Scientist: The target is an ABM domain-containing protein from Burkholderiales: MRVRSLLSLRVHPGQREAAAQAFARRRVLEECAEAIPGFLGGELMLSQDDPDLMYVSALWDGEASYRQWLASPVRAAQGPHLAIFLAQAPSSTLLEMAHSCNAPP

The starting binder is an antibody Fv: VH: QVQLQQPGAELVKPGTSMKLSCKASGYTATIDFDHWVKQRPGQGLEWIGMINVDDGFVKYNENFKSKATLTVDKSSSTAYMQFSSLTSEDSAVYYCVRQVLSDDDDDGGTFYWGQGTTLTVSS VL: DIVLTQSPASLAVSLGQRATISCRASESLDTYWGTYLHWYQQKPGQPPKLLIFRVSKLESGIPVRFSGSGSRTDFTLTINPVEADDVATYYCHQSQSGPWTFGSGTKLEIK

The two are predicted to dock like this:
Amino acid sequence: MRVRSLLSLRVHPGQREAAAQAFARRRVLEECAEAIPGFLGGELMLSQDDPDLMYVSALWDGEASYRQWLASPVRAAQGPHLAIFLAQAPSSTLLEMAHSCNAPP
Amino acid sequence: QVQLQQPGAELVKPGTSMKLSCKASGYTATIDFDHWVKQRPGQGLEWIGMINVDDGFVKYNENFKSKATLTVDKSSSTAYMQFSSLTSEDSAVYYCVRQVLSDDDDDGGTFYWGQGTTLTVSS
Amino acid sequence: DIVLTQSPASLAVSLGQRATISCRASESLDTYWGTYLHWYQQKPGQPPKLLIFRVSKLESGIPVRFSGSGSRTDFTLTINPVEADDVATYYCHQSQSGPWTFGSGTKLEIK
């Protein structure tokens, strides 16, 4: 059963653009896709309401694939490249897909 | 490897303004932050603040916000900490610390410490 | 601010024996990417020298007789066996969030 992870990243005021560039330059999502077969896709998203907040959303083919990512040394190596921009420790949650709807083509 | 060069000692009078320097060599990283740390004799280590070497963003420890100003001169690869008005409480060793992250680095980054500047504020 | 409480403040150990230094954090240091707790050695007149980073990773050039362990709020630096060159003050350091904070130090002596 598919699950979605949501990682909340609060950056230092004024550093969100630098953090987003560091995220992209480090290829965080691309490295995840290369390392974990059950990774289905993800996005880095910037909050429209809070200029110091951004999120990482990722879709997984199951909870086991997400746990494989959490245990991955690839993920651990990425941490310092992002954490330096953070005002506080990141928070994460794993979500079960209860309902979805796509707009009609 | 990054090496940080700081003056060994500075002797100054109370009430003066002073700028401590930290010159980096061997710099090749894409993301660097310079940190400043205070250590009074026989005492622990206090973080003063940090500066993003690339864009000049600064974050201060609240306790040092009115005392210190962090700047960087990219053309000379030199970071500075300027004191607003020196007192005897400012006598300490001051370290600059470079936190280095490169785009391809699997080490997760590291910290390079300068040798420290011993600042003595004496009447 | 995250407070790091080191114990003991001083420690006397015979050559060849095991030294154990504790660092306790006022809140969990575990994060999504890891735990940013580091250990330093400092000798008089010198800057702190990084020994262990991110709890248990040995810095390049540091002997394997230095090791680190722990999680959440409780961390340990172990020196085994202790050698004469290990006479120094040891500090823990968290870099998870600003401000950075350091333990108050543990002075290691040979008895």
């Amino acid at each position: 059963m598919r699950v979605r992870s949501l990682l909340s990243l609060r950056v230092h005021p004024g550093q969100r653009e630098a953090a987003a560039q560091a995220f992209a330059r480090r290829r965080v999502l691309e490295e995840c896709a290369e390392a974990i077969p059950g990774f289905l896709g993800g996005e880095l998203m910037l909050s429209q309401d809070d200029p110091d907040l951004m999120y990482v959303s990722a879709l997984w083919d199951g909870e086991a694939s997400y746990r494989q990512w959490l245990a991955s040394p690839v993920r651990a190596a990425q941490g310092p490249h992002l954490a330096i921009f953070l005002a506080q420790a990141p928070s994460s949650t794993l979500l079960e897909m209860a309902h979805s709807c796509n707009a009609p083509p | 490897q990054v090496q940080l060069q700081q003056p060994g000692a500075e002797l100054v009078k109370p009430g003066t303004s002073m700028k401590l320097s930290c010159k980096a060599s061997g710099y090749t990283a894409t993301i660097d932050f310079d940190h400043w740390v205070k250590q009074r004799p026989g005492q622990g280590l206090e973080w003063i603040g940090m500066i993003n070497v690339d864009d000049g963003f600064v974050k201060y420890n609240e306790n040092f916000k009115s005392k210190a100003t962090l700047t960087v001169d990219k053309s000379s690869s030199t970071a500075y900490m300027q004191f607003s008005s020196l007192t005897s409480e400012d006598s300490a060793v001051y370290y600059c610390v470079r936190q280095v992250l490169s785009d391809d680095d699997d080490d997760g980054g590291t910290f390079y410490w300068g040798q420290g500047t011993t600042l003595t504020v004496s009447s | 601010d995250i407070v790091l409480t080191q114990s003991p403040a001083s420690l006397a150990v015979s050559l060849g024996q095991r030294a154990t230094i504790s660092c306790r954090a006022s809140e969990s240091l575990d994060t999504y990417w890891g735990t940013y707790l580091h250990w330093y050695q400092q000798k008089p007149g010198q800057p702190p020298k990084l020994l262990i980073f991110r709890v248990s990773k040995l810095e390049s050039g540091i002997p394997v007789r230095f090791s680190g362990s722990g999680s959440r709020t409780d961390f340990t630096l172990t020196i085994n066996p202790v050698e004469a060159d290990d006479v120094a003050t040891y500090y823990c350091h968290q870099s998870q969030s600003g401000p950075w904070t350091f333990g108050s130090g543990t002075k290691l002596e040979i008895k």

Where do they meet?

Colleague: Every structure and binding effect here is a computational prediction, not a measurement. Numbering is sequential along each chain; H: and L: mark the antibody's heavy and light chains, and unprefixed residues are the target's.

The site is largely helical. CDR-H2 meets His12 and Gln15, CDR-H1 covers Ile84 and Phe85, and CDR-H3 lies against Pro80 and His81 while offering aspartates to Arg25 and Arg26. CDR-L1 sets aromatic rings against a patch that includes Leu7, Leu9 and Leu82.

Scientist: How would L:p.Tyr36Phe change engagement with the target?

Colleague: It strengthens predicted engagement and becomes the running best. This CDR-L1 ring keeps its contact with Pro80 and adds Ala83, while L:Tyr32 gains Pro90. Dropping the hydroxyl probably suits these nonpolar neighbours.

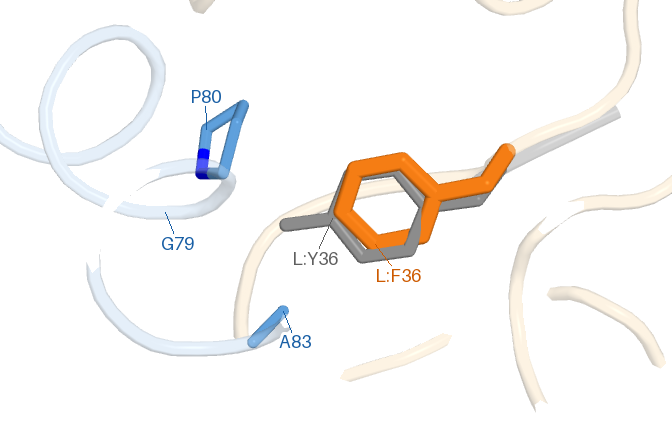
L:p.Tyr36Phe, with the old side chain gray, the new one orange, and target residues Gly79, Pro80 and Ala83 blue. The close-ups each come from a single predicted structure, whose polar contacts are dashed; the text follows the consensus of the predictions, so the two can differ.

Scientist: Tell me if L:p.Tyr32Arg compromises binding.

Colleague: Yes, predicted binding suffers badly. The CDR-L1 tyrosine rests against Leu7, Leu70, Arg75, Pro90 and Ser92 and hydrogen-bonds to Trp69. With arginine, the complex cannot be modelled reliably. A flexible cation is presumably a poor substitute for a ring among leucines and beside Arg75.

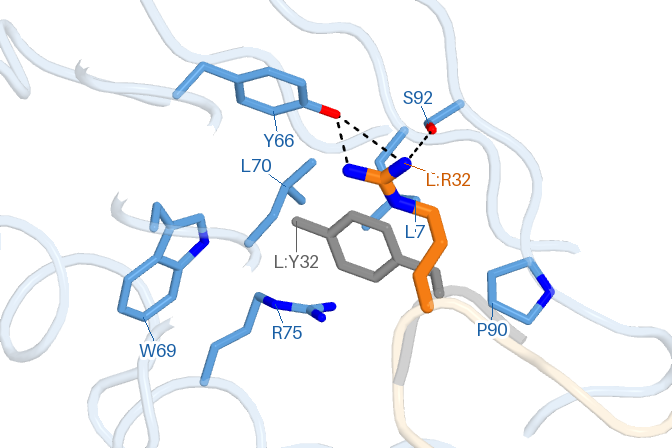
L:p.Tyr32Arg with target residues including Leu7, Trp69, Leu70 and Arg75.

Scientist: Does H:p.Asn52Leu improve or worsen binding?

Colleague: It is predicted to worsen it greatly. The CDR-H2 asparagine hydrogen-bonds to Gln15, which leucine's side chain cannot do. That may be the cause, though this design yields no dependable structure to inspect.

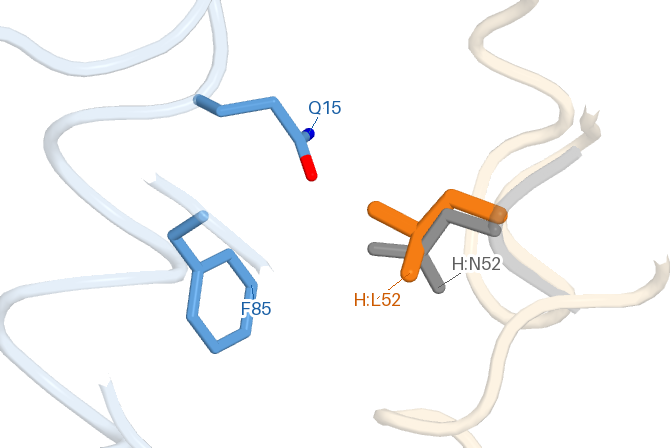
H:p.Asn52Leu laid onto the earlier design's pose, beside target Gln15 and Phe85.

Scientist: Compare H:p.Gln99Tyr with the running best: which binds more tightly?

Colleague: The variant, by prediction, so it carries forward. Both residues contact Ile84 from CDR-H3. Elsewhere, H:Ile31 reaches His81, and backbone hydrogen bonds link H:Asp103 to Arg26 and H:Asp105 to His81, although H:Leu101 loses Ile84 and L:Phe36 loses Pro80. The ring may settle the loop into a better arrangement.

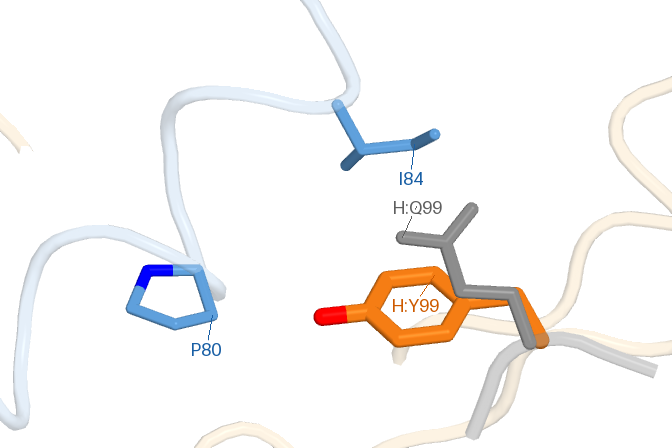
H:p.Gln99Tyr with target Pro80 and Ile84.

Scientist: Which direction does binding move with H:p.Phe57Leu?

Colleague: Sharply downward, in the prediction. The CDR-H2 phenylalanine lies against His12 and Gln15, and with leucine the binder's placement becomes uncertain. Hydrophobicity alone seems insufficient; a broad, flat ring may be needed.

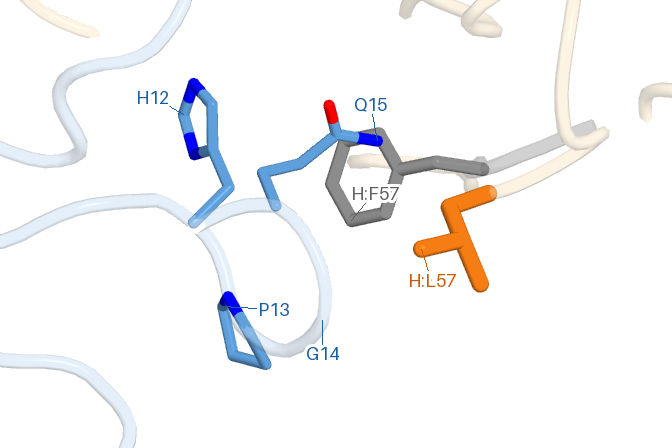
H:p.Phe57Leu with target residues His12 through Gln15.

Scientist: What would H:p.Asp55Gln do to engagement?

Colleague: It greatly weakens modelled engagement. The CDR-H2 aspartate hydrogen-bonds to Gln15, whereas the glutamine design finds no convincing fit. Glutamine can also hydrogen-bond, so its extra length or missing charge may be responsible.

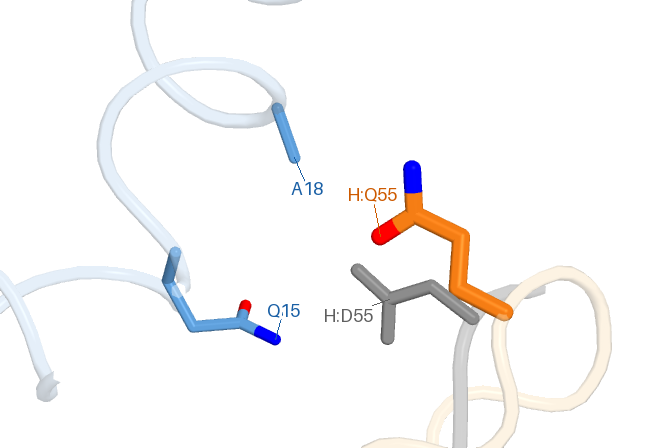
H:p.Asp55Gln with target Gln15 and Ala18.

Scientist: Does H:p.Tyr99Phe compromise binding?

Colleague: Yes, computed binding is weaker. The ring trades Ile84 for Pro80, H:Ile31 trades His81 for Ala22, and H:Asp103 loses its packing and salt bridge with Arg25. The tyrosine hydroxyl may therefore help position CDR-H3.

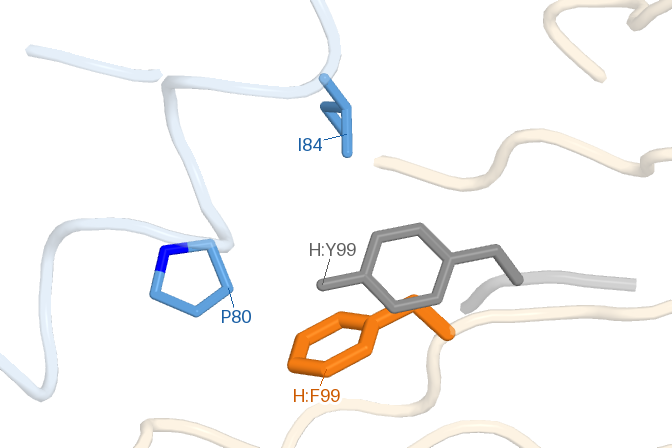
H:p.Tyr99Phe with target Pro80 and Ile84.

Scientist: Can you tell me whether H:p.Asp55Thr improves or worsens binding?

Colleague: It worsens predicted binding severely. Threonine keeps the hydrogen bond to Gln15, but contacts with Arg26, Ala77 and Ser92 drop away elsewhere. Taken with the glutamine design, this suggests that aspartate's charge or geometry matters beyond that bond.

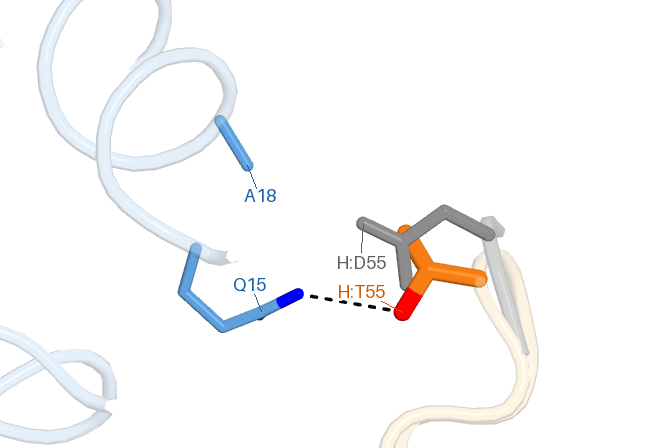
H:p.Asp55Thr with target Gln15 and Ala18.

Scientist: Which binds more tightly, H:p.Phe57Asp or the running best?

Colleague: The running best, by a wide predicted margin. Aspartate removes the ring that covers His12 and Gln15, and no trustworthy complex emerges. As with leucine, the missing aromatic surface is the likely problem.

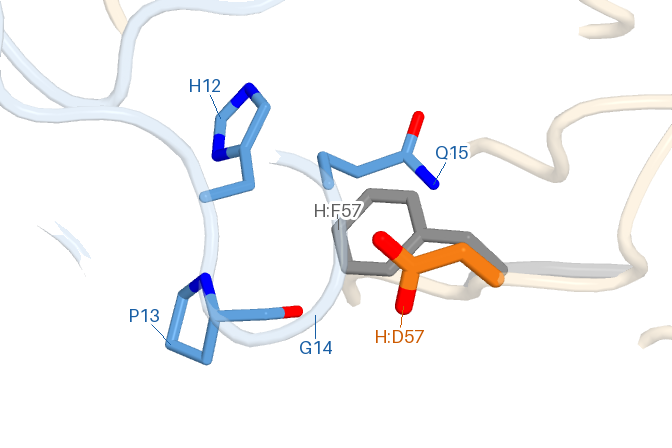
H:p.Phe57Asp laid onto the earlier design's pose, beside target residues His12 through Gln15.

Scientist: Which way does binding go with L:p.Gln96Lys?

Colleague: Steeply downward, as computed. Both side chains only graze Ala89 from CDR-L3, and H:Asp106 loses its contact with Ala77. These small changes don't explain so large a drop.

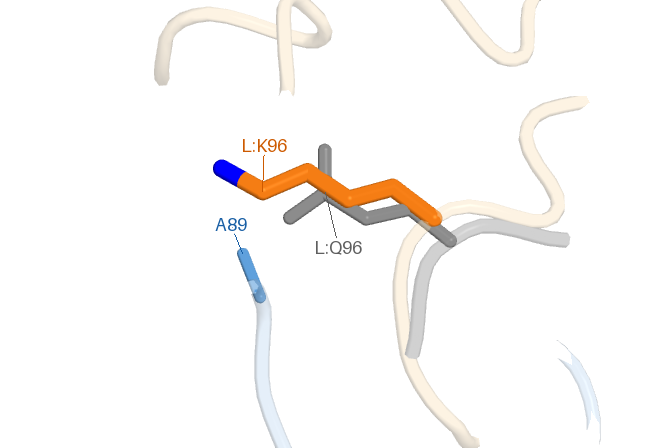
L:p.Gln96Lys with target Ala89.

Scientist: How would H:p.Asp103Arg together with L:p.Arg54His change engagement?

Colleague: They weaken predicted engagement greatly. In CDR-H3, H:Arg103 still touches Arg25, but like charges replace the salt bridge, and the backbone hydrogen bond to Arg26 goes. In CDR-L2, L:His54 loses arginine's hydrogen bond to the Ala76 backbone and only brushes Pro80. Charge repulsion is plausible, but this design cannot separate the two mutations.

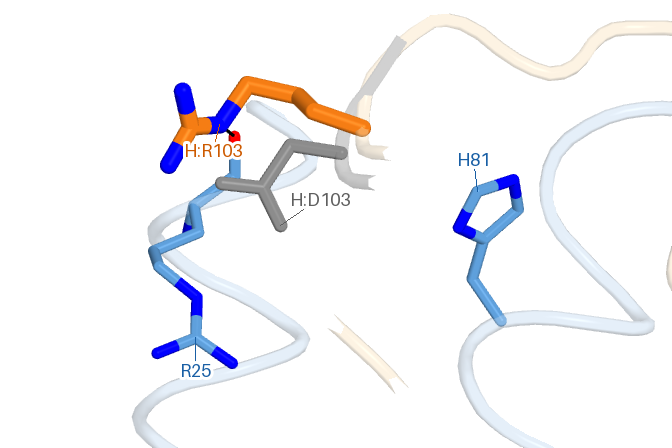
H:p.Asp103Arg with target Arg25 and His81.

Scientist: Tell me if L:p.Ser97Phe compromises binding.

Colleague: It doesn't; predicted binding strengthens, and the mutation joins the running best. The CDR-L3 serine has no lasting target contact, while phenylalanine reaches Ala89, probably extending the nonpolar interface. H:Tyr99 also gains a hydrogen bond to the Pro80 backbone, L:Phe36 regains Pro80 and H:Lys59 meets His12, though L:Tyr32 loses Ser92 and L:Trp33 loses Ala83.

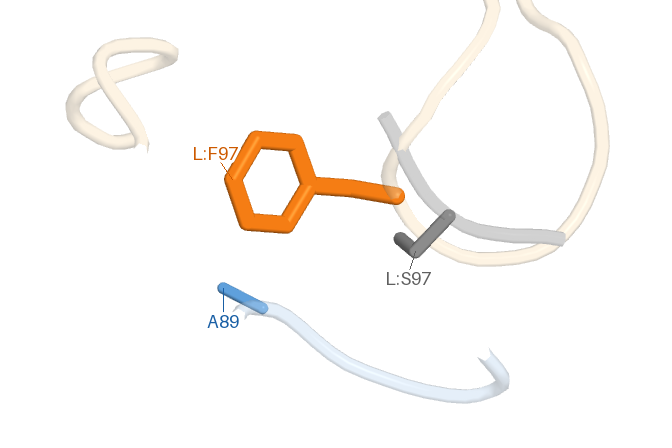
L:p.Ser97Phe with target Ala89.

Scientist: Does L:p.Thr31Phe improve or worsen binding?

Colleague: It worsens modelled binding. The CDR-L1 threonine contacts Ala89; phenylalanine adds Ala83 and Pro90, but L:Trp33 loses Leu7. The extra bulk may disturb a more valuable neighbour, so added contacts need not help.

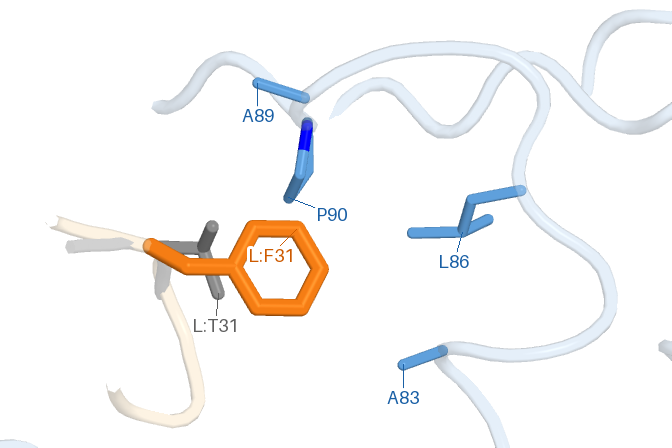
L:p.Thr31Phe with target Ala83, Leu86, Ala89 and Pro90.

Scientist: Compare H:p.Leu101Trp with the running best: which holds the target more tightly?

Colleague: The running best is expected to, by far. The CDR-H3 leucine nestles against Pro80 and His81, and tryptophan leaves the binding arrangement unresolved. Its large indole probably lacks room against this helix.

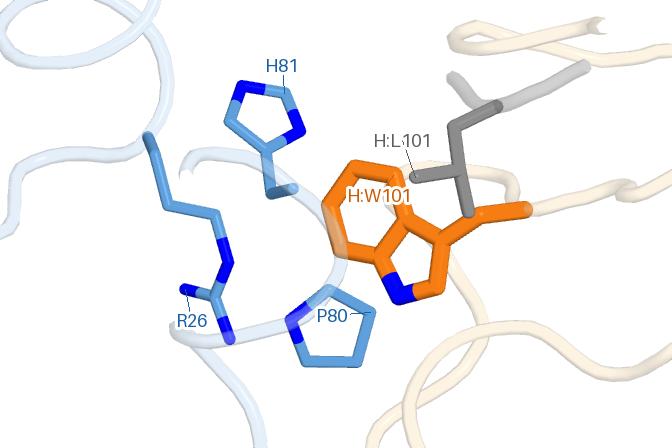
H:p.Leu101Trp with target Arg26, Pro80 and His81.

Scientist: Which direction does binding move with H:p.Phe57Trp?

Colleague: Predicted binding stays about flat, so phenylalanine remains. Tryptophan keeps His12 and Gln15, adds Gly14 and hydrogen-bonds to the Pro13 backbone. Set beside leucine and aspartate, it suggests that an aromatic face is what counts.

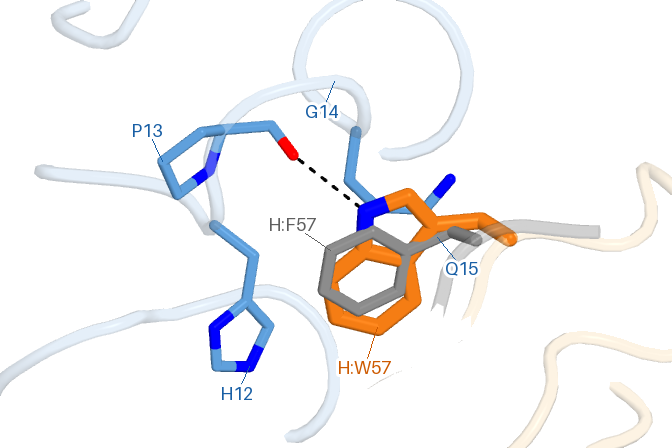
H:p.Phe57Trp with target residues His12 through Gln15.

Scientist: How would H:p.Ser102Arg with H:p.Gly109Lys change engagement?

Colleague: The pair strengthens predicted engagement, and both CDR-H3 mutations are kept. H:Arg102, like the serine, only skims His81, and H:Lys109 loses glycine's faint touch on Pro80. L:Thr31 lets go of Ala89, and L:Gln96 of Ala83. The contacts don't explain the gain, and neither mutation can be credited alone.

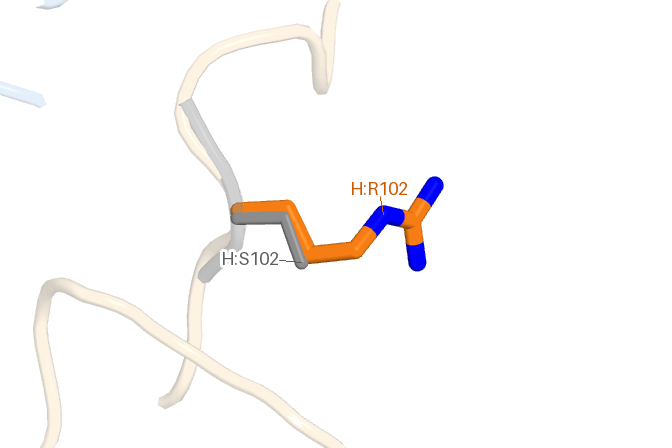
H:p.Ser102Arg, with no target residue near enough to draw.

Scientist: Does H:p.Asp103Pro compromise binding?

Colleague: Yes, heavily, according to the prediction. Proline makes no sustained target contact, giving up the Arg25 salt bridge and the backbone hydrogen bond to Arg26; H:Asp105 loses its own bond to Arg26 too. Proline lacks both the charge and a backbone NH, and may also distort the loop.

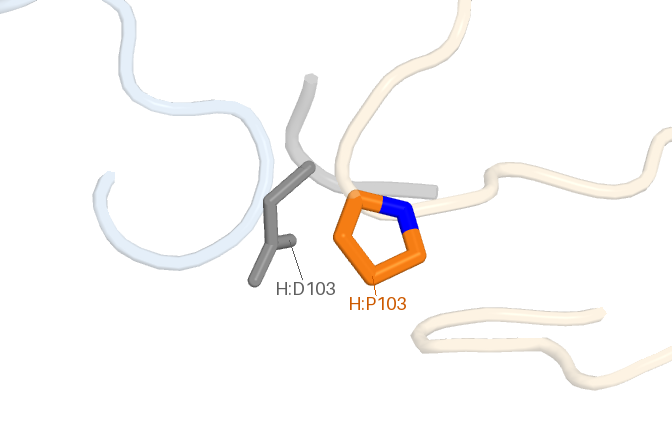
H:p.Asp103Pro, with the old binder laid onto the new pose and no target residue near enough to draw.

Scientist: Which design is best overall?

Colleague: The one combining L:p.Tyr36Phe, L:p.Ser97Phe, H:p.Gln99Tyr, H:p.Ser102Arg and H:p.Gly109Lys. It has a confidently modelled interface and is predicted to bind far better than the start. Its sequence is: VH: QVQLQQPGAELVKPGTSMKLSCKASGYTATIDFDHWVKQRPGQGLEWIGMINVDDGFVKYNENFKSKATLTVDKSSSTAYMQFSSLTSEDSAVYYCVRYVLRDDDDDGKTFYWGQGTTLTVSS VL: DIVLTQSPASLAVSLGQRATISCRASESLDTYWGTFLHWYQQKPGQPPKLLIFRVSKLESGIPVRFSGSGSRTDFTLTINPVEADDVATYYCHQSQFGPWTFGSGTKLEIK

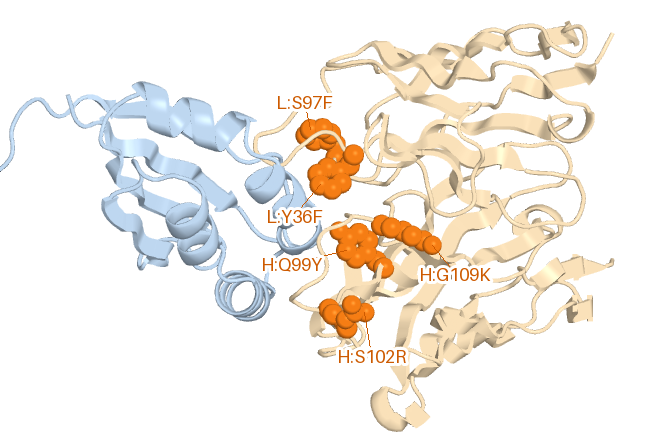
The whole final complex, with the target pale blue, the binder pale orange and side chains that differ from the start as orange spheres.

Scientist: So what does this target want from a binder?

Colleague: The predictions favor aromatic rings on its nonpolar surface: L:Tyr32 and L:Trp33 among the leucines, L:Phe36 at Pro80 and Ala83, and L:Phe97 at Ala89. In CDR-H3, they favor H:Tyr99 with its hydroxyl, the moderately sized H:Leu101, and acidic H:Asp103 and H:Asp106 facing Arg25 and Arg26, with H:Arg102 and H:Lys109 supported only as a pair. Around His12 and Gln15, they favor polar H:Asn52, acidic H:Asp55 and an aromatic residue, H:Phe57 or H:Trp57.

They argue against replacing the hydrogen-bonding partners of Gln15, removing the ring of H:Phe57, putting large rings in place of H:Leu101 or L:Thr31, swapping L:Tyr32 or L:Gln96 for a cation, and giving up the aspartate that pairs with Arg25.